Antibody Fv variants against an RNA-binding S4 domain-containing protein

The target is an RNA-binding S4 domain-containing protein from Alphaproteobacteria.

Target sequence: MRRPEESPPERLRIDVWLWRARVARTRALAVGLVQSGHVRVNGQRVRAPGHGLKRGDVLTIALSAAVRVLRVAEFGERRGPAAEAQALFEELGDGDGRLA

Starting Fv, numbered sequentially along each chain: VH: EVQLVQSGAEVKKPGASVKVSCKASGYTFTDDLMHWVRQAPGQGLEWIGYIIILFDPQTYARKFQGRVTMTADTSTSTVYMELSSLRSEDTAVYYCARSSEDDLSLAEYWGQGTLVTVSS VL: DVQVTQSPSSLSASVGDRVTITCRSSQSLINYDGKNALSWYLHKPGKAPQLLIYEASTRASGVPDRFSGSGSGTDFTLTISSLQPEDFATYYCQQYYDYITTFGQGTKVEIK

Here is the predicted structure of the unmutated complex.
Amino acid sequence: MRRPEESPPERLRIDVWLWRARVARTRALAVGLVQSGHVRVNGQRVRAPGHGLKRGDVLTIALSAAVRVLRVAEFGERRGPAAEAQALFEELGDGDGRLA
Amino acid sequence: EVQLVQSGAEVKKPGASVKVSCKASGYTFTDDLMHWVRQAPGQGLEWIGYIIILFDPQTYARKFQGRVTMTADTSTSTVYMELSSLRSEDTAVYYCARSSEDDLSLAEYWGQGTLVTVSS
Amino acid sequence: DVQVTQSPSSLSASVGDRVTITCRSSQSLINYDGKNALSWYLHKPGKAPQLLIYEASTRASGVPDRFSGSGSGTDFTLTISSLQPEDFATYYCQQYYDYITTFGQGTKVEIK
Repeated sequence: MRRPEESPPERLRIDVWLWRARVARTRALAVGLVQSGHVRVNGQRVRAPGHGLKRGDVLTIALSAAVRVLRVAEFGERRGPAAEAQALFEELGDGDGRLA
Repeated sequence: EVQLVQSGAEVKKPGASVKVSCKASGYTFTDDLMHWVRQAPGQGLEWIGYIIILFDPQTYARKFQGRVTMTADTSTSTVYMELSSLRSEDTAVYYCARSSEDDLSLAEYWGQGTLVTVSS
Repeated sequence: DVQVTQSPSSLSASVGDRVTITCRSSQSLINYDGKNALSWYLHKPGKAPQLLIYEASTRASGVPDRFSGSGSGTDFTLTISSLQPEDFATYYCQQYYDYITTFGQGTKVEIK
């Protein structure tokens, strides 16, 4: 989507990022995850699906079976395959308290 | 085939509540979002809000906050919109509309509409 | 909140005419991905609204080629290149920038 000569965005909506990173399988579910209070950014609960993430932000995501702690590395340009999605974040821990 | 079938017309008195249903078929109901839109006689389209089916969160237009509640029943694939404290200006045709997965604001499939009449 | 305003409120036209309708937004509708969060709907009495155009210029599935959308940022246009009998209806623009959407007030296209 982005033309070669445009600078990358400095922020991306959290709902889009969660979908691109394959944290949520649909955009609707990404919005629902945020609005229901399941996501913290740098320790603060975020309920606005339009919240602008920065590279380096640390997300804590409470899923039904696990808590994931992810550092935002990149935003990507689409919801791509799993390998592309894994490049968008660094996994810091899995809910057992093993944070980087 | 995606289909949205709404409940029948309602006549209500001022101060009452109305609950309109929207039964969905032909797609994965739980992964989706449902909009509600109305049109009063002689007026334009007016967005009321949406519900995220699986999480049951609601986002309502500011005008309707405090008077509208949207719920879903996944066992019957049905969304409900309840509007309380009815006034004569709530007389309208109420539509449910399904968005596409790729853009949650695109109302591509619409129910047939439910006329709600509020009269004294 | 984002407001959208259509012009004109109504117009009279004959079959075969070229019709243009404009929509102006109180703020830019260019989204995070460079796409404009603006759509156009057609609505006839007694029928559900029909999506015509989304992302300012992309035709929805099954919409005839005579409908086209253009514009970016705050100023948008719907064009019907050769009006057909079934096109006499009310047209609405809709902004959906942040999922809290609003419709324009509508433009009624009437047969002269």

All structures and binding changes described here are computed predictions, not experimental observations.

Design 1. Heavy-chain F55->L is worth a look, because it is predicted to impair binding relative to the starting Fv, the initial working design. In CDR-H2, F55 lies against target L29, G32 and L33, a helical patch where the glycine leaves room for a flat ring. The variant cannot be placed reliably, but leucine plausibly covers less of this patch.

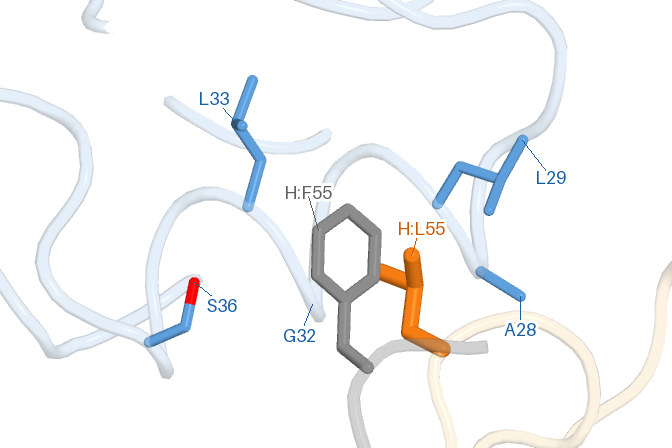
Heavy-chain F55->L near target L29, G32 and L33, with the old side chain gray, the new one orange and target residues blue. Throughout, dashed lines are the polar contacts of just the one model drawn; the discussion ignores those that don't recur across predictions.

Design 2. Introduced into the working design, heavy-chain D31->V and light-chain D98->Q greatly impair predicted binding. Heavy-chain D31 (CDR-H1) forms a salt bridge with target R25, as light-chain D98 (CDR-L3) does with target R13. Neither replacement carries a charge, which probably explains the loss, although the new pose is uncertain and the effects cannot be separated.

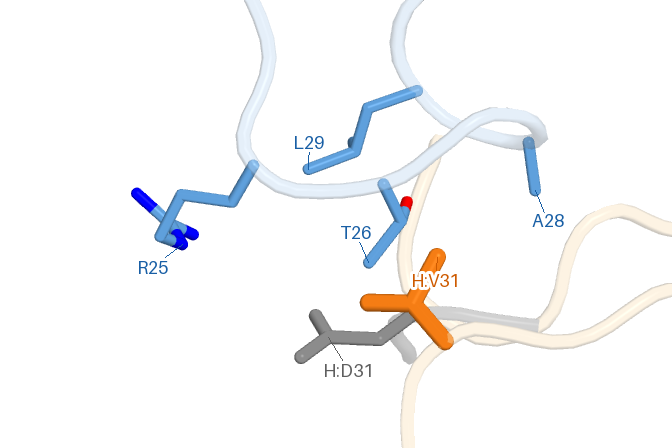
Heavy-chain D31->V near target R25, T26, A28 and L29.

Design 3. What heavy-chain T30->V and light-chain D98->A produce is much weaker predicted binding. Heavy-chain T30 (CDR-H1) only grazes target L29, whereas light-chain D98 pairs with target R13. Removal of the acid is the likelier cause, but there is no dependable model of the variant complex to support this.

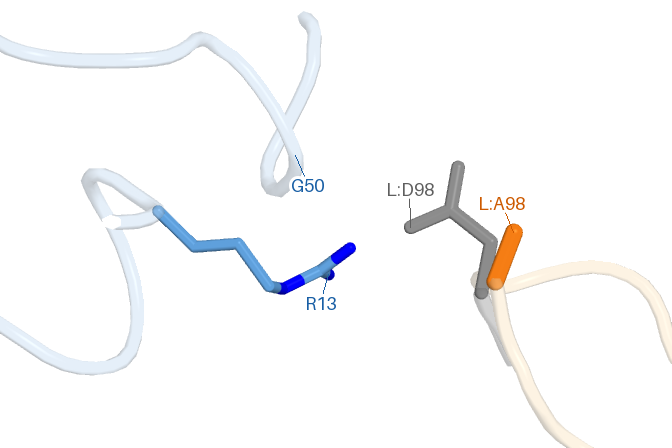
Light-chain D98->A near target R13 and G50, with the variant laid onto the earlier design's pose.

Design 4. Heavy-chain D31->T merits attention, because it weakens computed binding. Threonine can form hydrogen bonds but cannot replace the salt bridge to target R25. Although the variant's placement is unresolved, this lone swap suggests that polarity is no substitute for negative charge here.

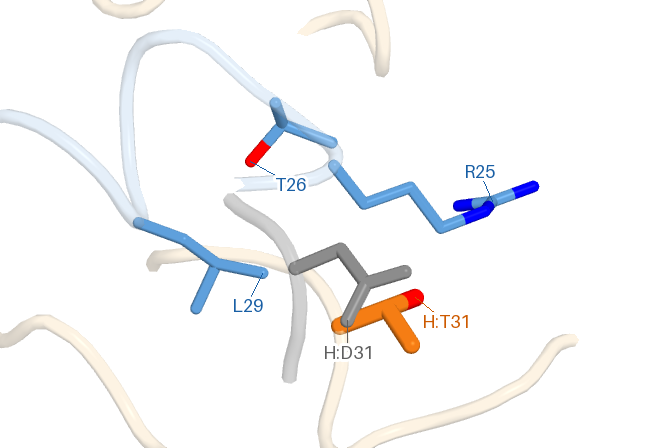
Heavy-chain D31->T near target R25, T26 and L29.

Design 5. Placed in the working design, heavy-chain I52->Y lowers predicted affinity. This CDR-H2 isoleucine fits against V31 and G32 on the target helix. Tyrosine may be too bulky for so close an approach, though no trustworthy pose shows where its ring goes.

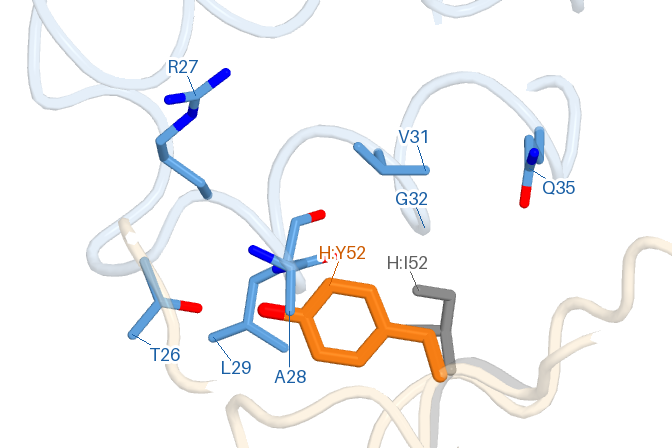
Heavy-chain I52->Y near target A28, V31, G32 and Q35, with the variant laid onto the earlier design's pose.

Design 6. What heavy-chain A107->F produces is much tighter predicted binding. Neither residue at this CDR-H3 position is in steady contact with the target, so direct contacts do not explain the gain. Elsewhere, heavy-chain L33 now meets target A28 and heavy-chain D102 meets target W19, so the ring may act by supporting the binding loops. This variant becomes the working design.

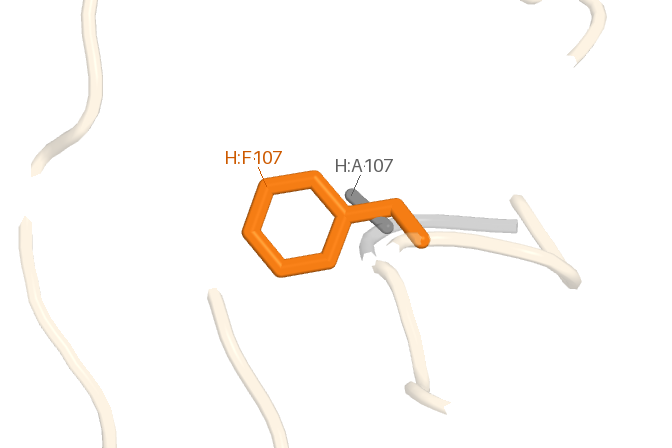
Heavy-chain A107->F, with no target residue close enough to be drawn.

Design 7. The pairing of heavy-chain D32->Y and L33->A is of interest, because it improves modelled binding. In CDR-H1, Y32 rests on target T26, where the aspartate only brushed target A28, while A33 gives up most of the leucine's contact with A28. Target R27 gains a backbone-to-backbone hydrogen bond with heavy-chain E101 and a salt bridge with heavy-chain D103, but loses contact with heavy-chain L104. Light-chain Y32 trades target V16 for R11. The smaller alanine may let CDR-H3 settle against R27, though neither swap can be credited alone. Both are carried forward.

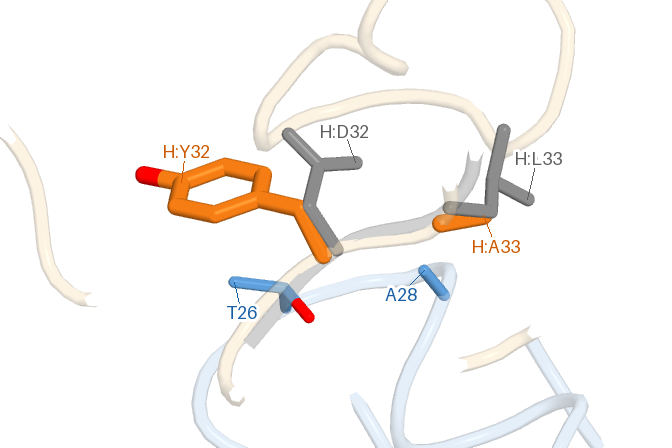
Heavy-chain D32->Y and L33->A near target T26 and A28.

Design 8. Made in the working design, the heavy-chain D102->Q swap leaves predicted binding about the same. Either CDR-H3 residue lies against target W19 and makes a backbone hydrogen bond to target R27, interactions that do not appear to need a charged side chain. D102 is retained.

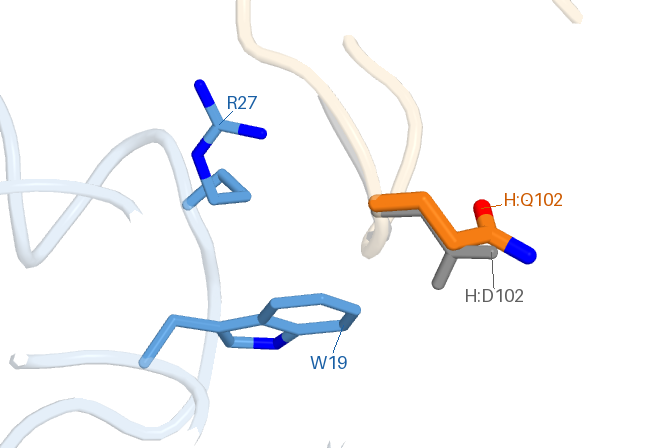
Heavy-chain D102->Q near target W19 and R27.

Design 9. What heavy-chain A33->L and light-chain D33->E yield is weaker computed binding. The leucine regains target A28 and some neighbouring contacts form, but heavy-chain E101 loses its backbone bond to target R27, and heavy-chain D31 and L54 come away from target L29. In CDR-L1, D33 contacts target L12 and forms a salt bridge with R20, whereas the longer glutamate only skims target R20 and E77. Either set of losses could be responsible, and neither swap is kept.

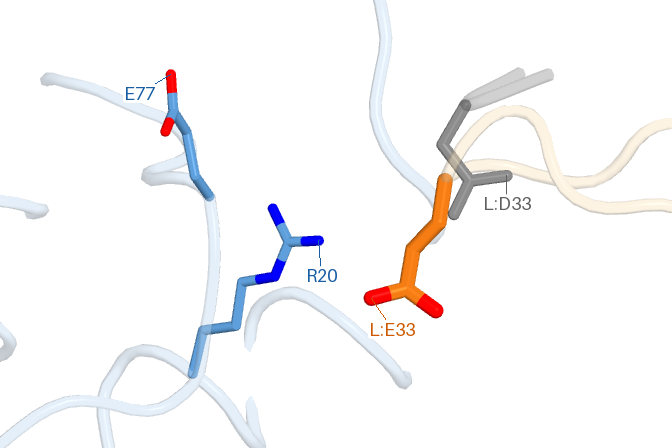
Light-chain D33->E near target R20 and E77, with the old binder laid onto the new pose.

Design 10. Light-chain Y32->D deserves a look, because it reduces predicted affinity. The CDR-L1 tyrosine spreads across target R11, L12, R13 and G52, while aspartate reaches only L12. Heavy-chain T59 gains a hydrogen bond to target Q35, but heavy-chain D31, Y32 and D103 lose contacts with target L29, T26 and R27, respectively. Despite the nearby arginines, a broad ring seems more useful here than a negative charge.

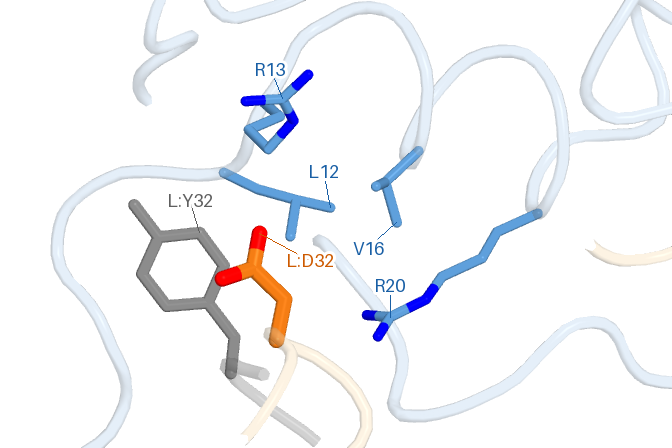
Light-chain Y32->D near target L12, R13, V16 and R20, with the old binder laid onto the new pose.

Design 11. Swapped into the working design, heavy-chain A33->V and L54->T sharply impair modelled binding. Valine presses on target A28, while threonine in CDR-H2 keeps little of the leucine's hydrophobic contact with target L29. As in design 9, a larger residue at heavy-chain position 33 accompanies loss of the backbone bond between heavy-chain E101 and target R27. Heavy-chain Y32 also leaves target T26. Added bulk may displace the target, although the L54 swap could account for much of the decline.

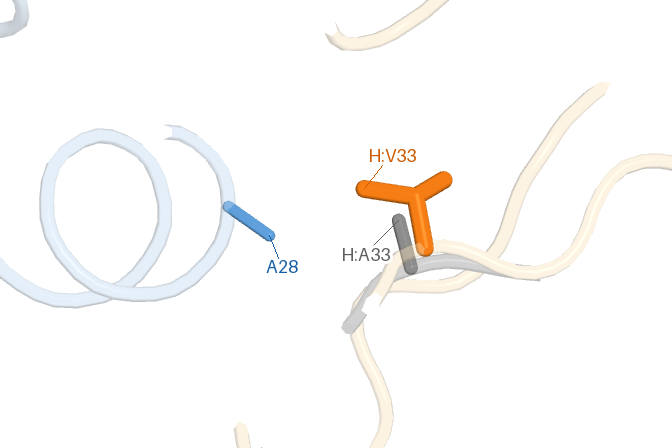
Heavy-chain A33->V near target A28.

Design 12. What heavy-chain I52->Y and F55->L give together is far weaker predicted binding. The original residues cover target L29, V31, G32, L33 and H38, and the variant has no reliable pose. Each swap is unfavorable alone (designs 1 and 5), and the changes adopted since apparently do not make this packing dispensable.

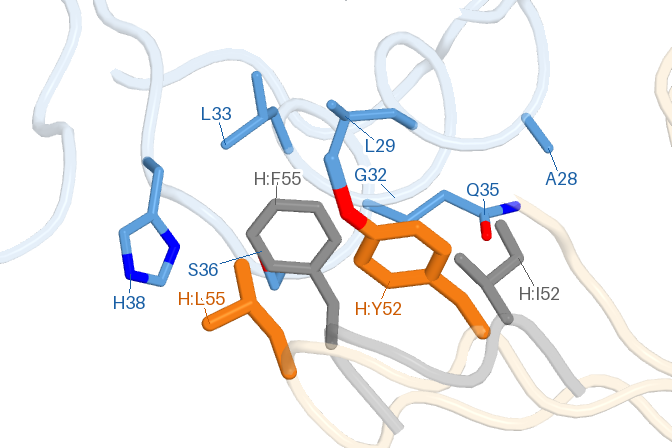
Heavy-chain F55->L and I52->Y near target L29, G32, L33 and H38.

Design 13. Heavy-chain P57->V with D103->E is worth examining, because it strengthens predicted binding. In CDR-H2, valine sits against target Q35 and S36, which proline only grazes, and heavy-chain T59 recovers its hydrogen bond to Q35. In CDR-H3, glutamate preserves the salt bridge to target R27. The new contacts point toward the valine, but it is not tested alone. Both swaps enter the working design.

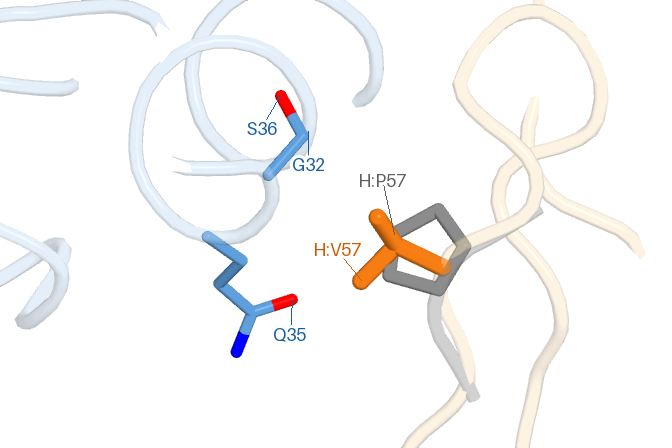
Heavy-chain P57->V near target G32, Q35 and S36.

Design 14. Applied to the working design, heavy-chain E101->D and E103->D leave computed binding essentially unaltered. Position 101 bonds to target R27 through its backbone, which aspartate does equally well. The shorter D103 loses the salt bridge and scarcely reaches R27, suggesting that this bridge adds little in this setting. The working design keeps both glutamates.

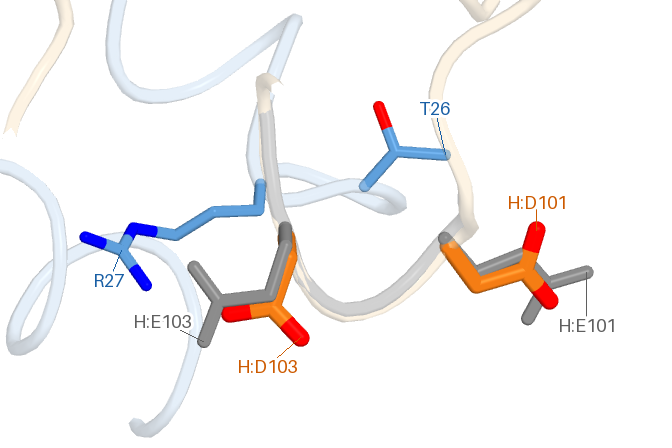
Heavy-chain E101->D and E103->D near target T26 and R27.

Design 15. What heavy-chain I52->R and E103->D produce is a large drop in predicted affinity. Isoleucine contacts target A28, V31 and G32. Arginine keeps only V31 of these and hydrogen-bonds to target Q35, which loses its bond to heavy-chain T59. D103 again falls short of bridging to target R27, but that is tolerated in design 14, so a long, charged residue on a nonpolar patch is the more probable cause.

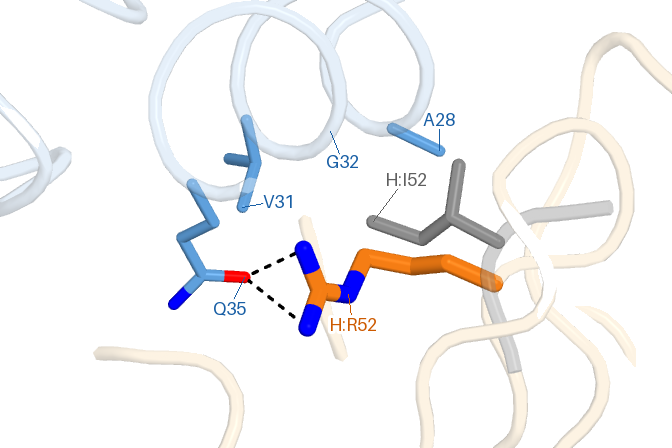
Heavy-chain I52->R near target A28, V31, G32 and Q35.

Design 16. Heavy-chain E101->D with L104->V merits a look, because it does not appreciably move predicted binding. The backbone bond to target R27 persists, and valine touches target A28 and V31 as leucine does. Both CDR-H3 positions seem to accept a shorter side chain of similar chemistry. Neither swap is adopted.

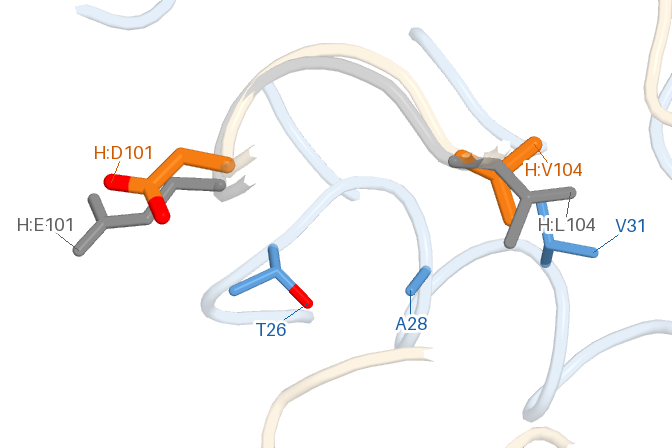
Heavy-chain L104->V and E101->D near target T26, A28 and V31.

Design 17. Brought into the working design, heavy-chain F55->G and light-chain Y32->W severely impair modelled binding. F55 spans target L29, G32, L33, S36 and H38, whereas glycine has only a marginal contact with S36. Tryptophan keeps the tyrosine's contacts with target L12, R13 and V16. The missing phenyl ring is therefore the likelier cause, though a cost from tryptophan cannot be excluded.

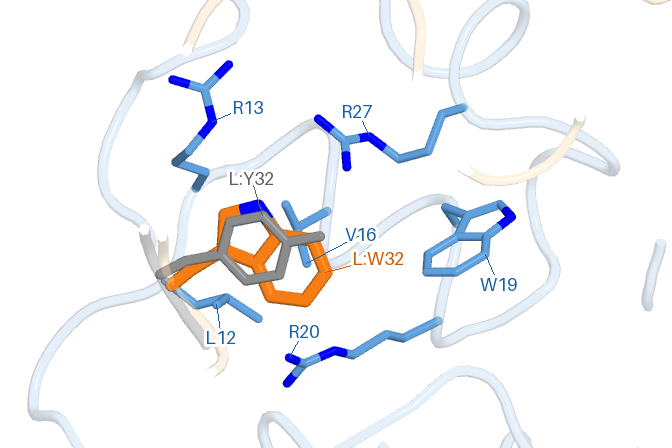
Light-chain Y32->W near target L12, R13, V16 and W19.

Design 18. What heavy-chain D31->Q and I52->L yield is weaker predicted binding. Glutamine retains the contacts with target T26 and L29, but replaces the salt bridge to R25 with a hydrogen bond. Leucine meets target A28, V31 and G32 as isoleucine does. Loss of charge would agree with design 4, although the altered branching at position 52 may also contribute. The working design is unchanged.

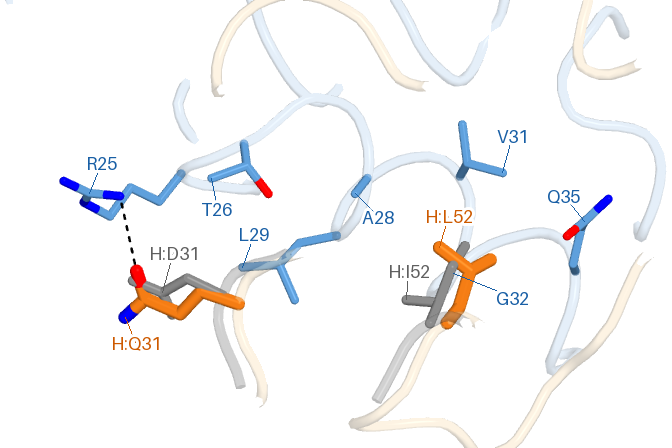
Heavy-chain D31->Q and I52->L near target R25, T26, A28, L29, V31 and G32.

The best of the series is design 13, which carries heavy-chain D32->Y, L33->A, P57->V, D103->E and A107->F with the original light chain. It is predicted to bind far better than the starting Fv, and its interface is modelled with confidence.

Final Fv: VH: EVQLVQSGAEVKKPGASVKVSCKASGYTFTDYAMHWVRQAPGQGLEWIGYIIILFDVQTYARKFQGRVTMTADTSTSTVYMELSSLRSEDTAVYYCARSSEDELSLFEYWGQGTLVTVSS VL: DVQVTQSPSSLSASVGDRVTITCRSSQSLINYDGKNALSWYLHKPGKAPQLLIYEASTRASGVPDRFSGSGSGTDFTLTISSLQPEDFATYYCQQYYDYITTFGQGTKVEIK

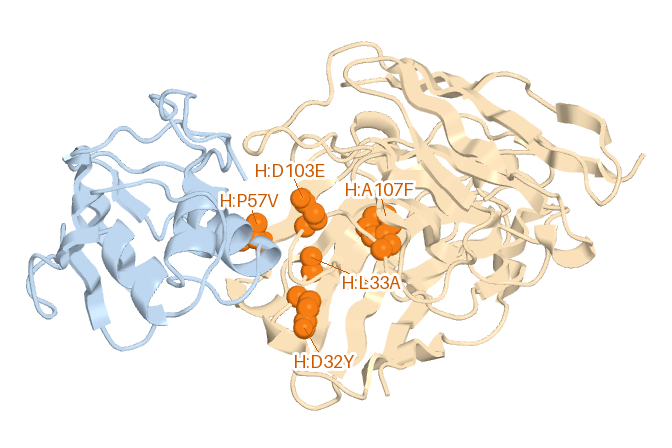
The whole final complex, with the target pale blue, the binder pale orange and side chains that differ from the start shown as orange spheres.

The predictions favor a binder that lays well-fitted hydrophobic side chains along the target helix from A28 to S36. The clearest preferences are phenylalanine at heavy-chain 55 and isoleucine at heavy-chain 52. Paired swaps also support heavy-chain Y32, L54, V57 and a small residue at 33. Phenylalanine at heavy-chain 107 is strongly favored despite lacking steady target contact, and light-chain 32 appears to need a ring over target L12, R13 and V16.

Around this packing, the predictions favor aspartates at heavy-chain 31 and, less certainly, light-chain 98, facing target R25 and R13. Heavy-chain Y50 and T59 hydrogen-bond to target Q35 but are not varied. Heavy-chain positions 101 to 104, which engage target R27 partly through backbone bonds, tolerate conservative swaps. The changes to avoid are neutralizing the aspartates that face R25 and R13, shrinking heavy-chain F55, placing a bulky or charged residue at heavy-chain 52, and trading the light-chain Y32 ring for a small acid.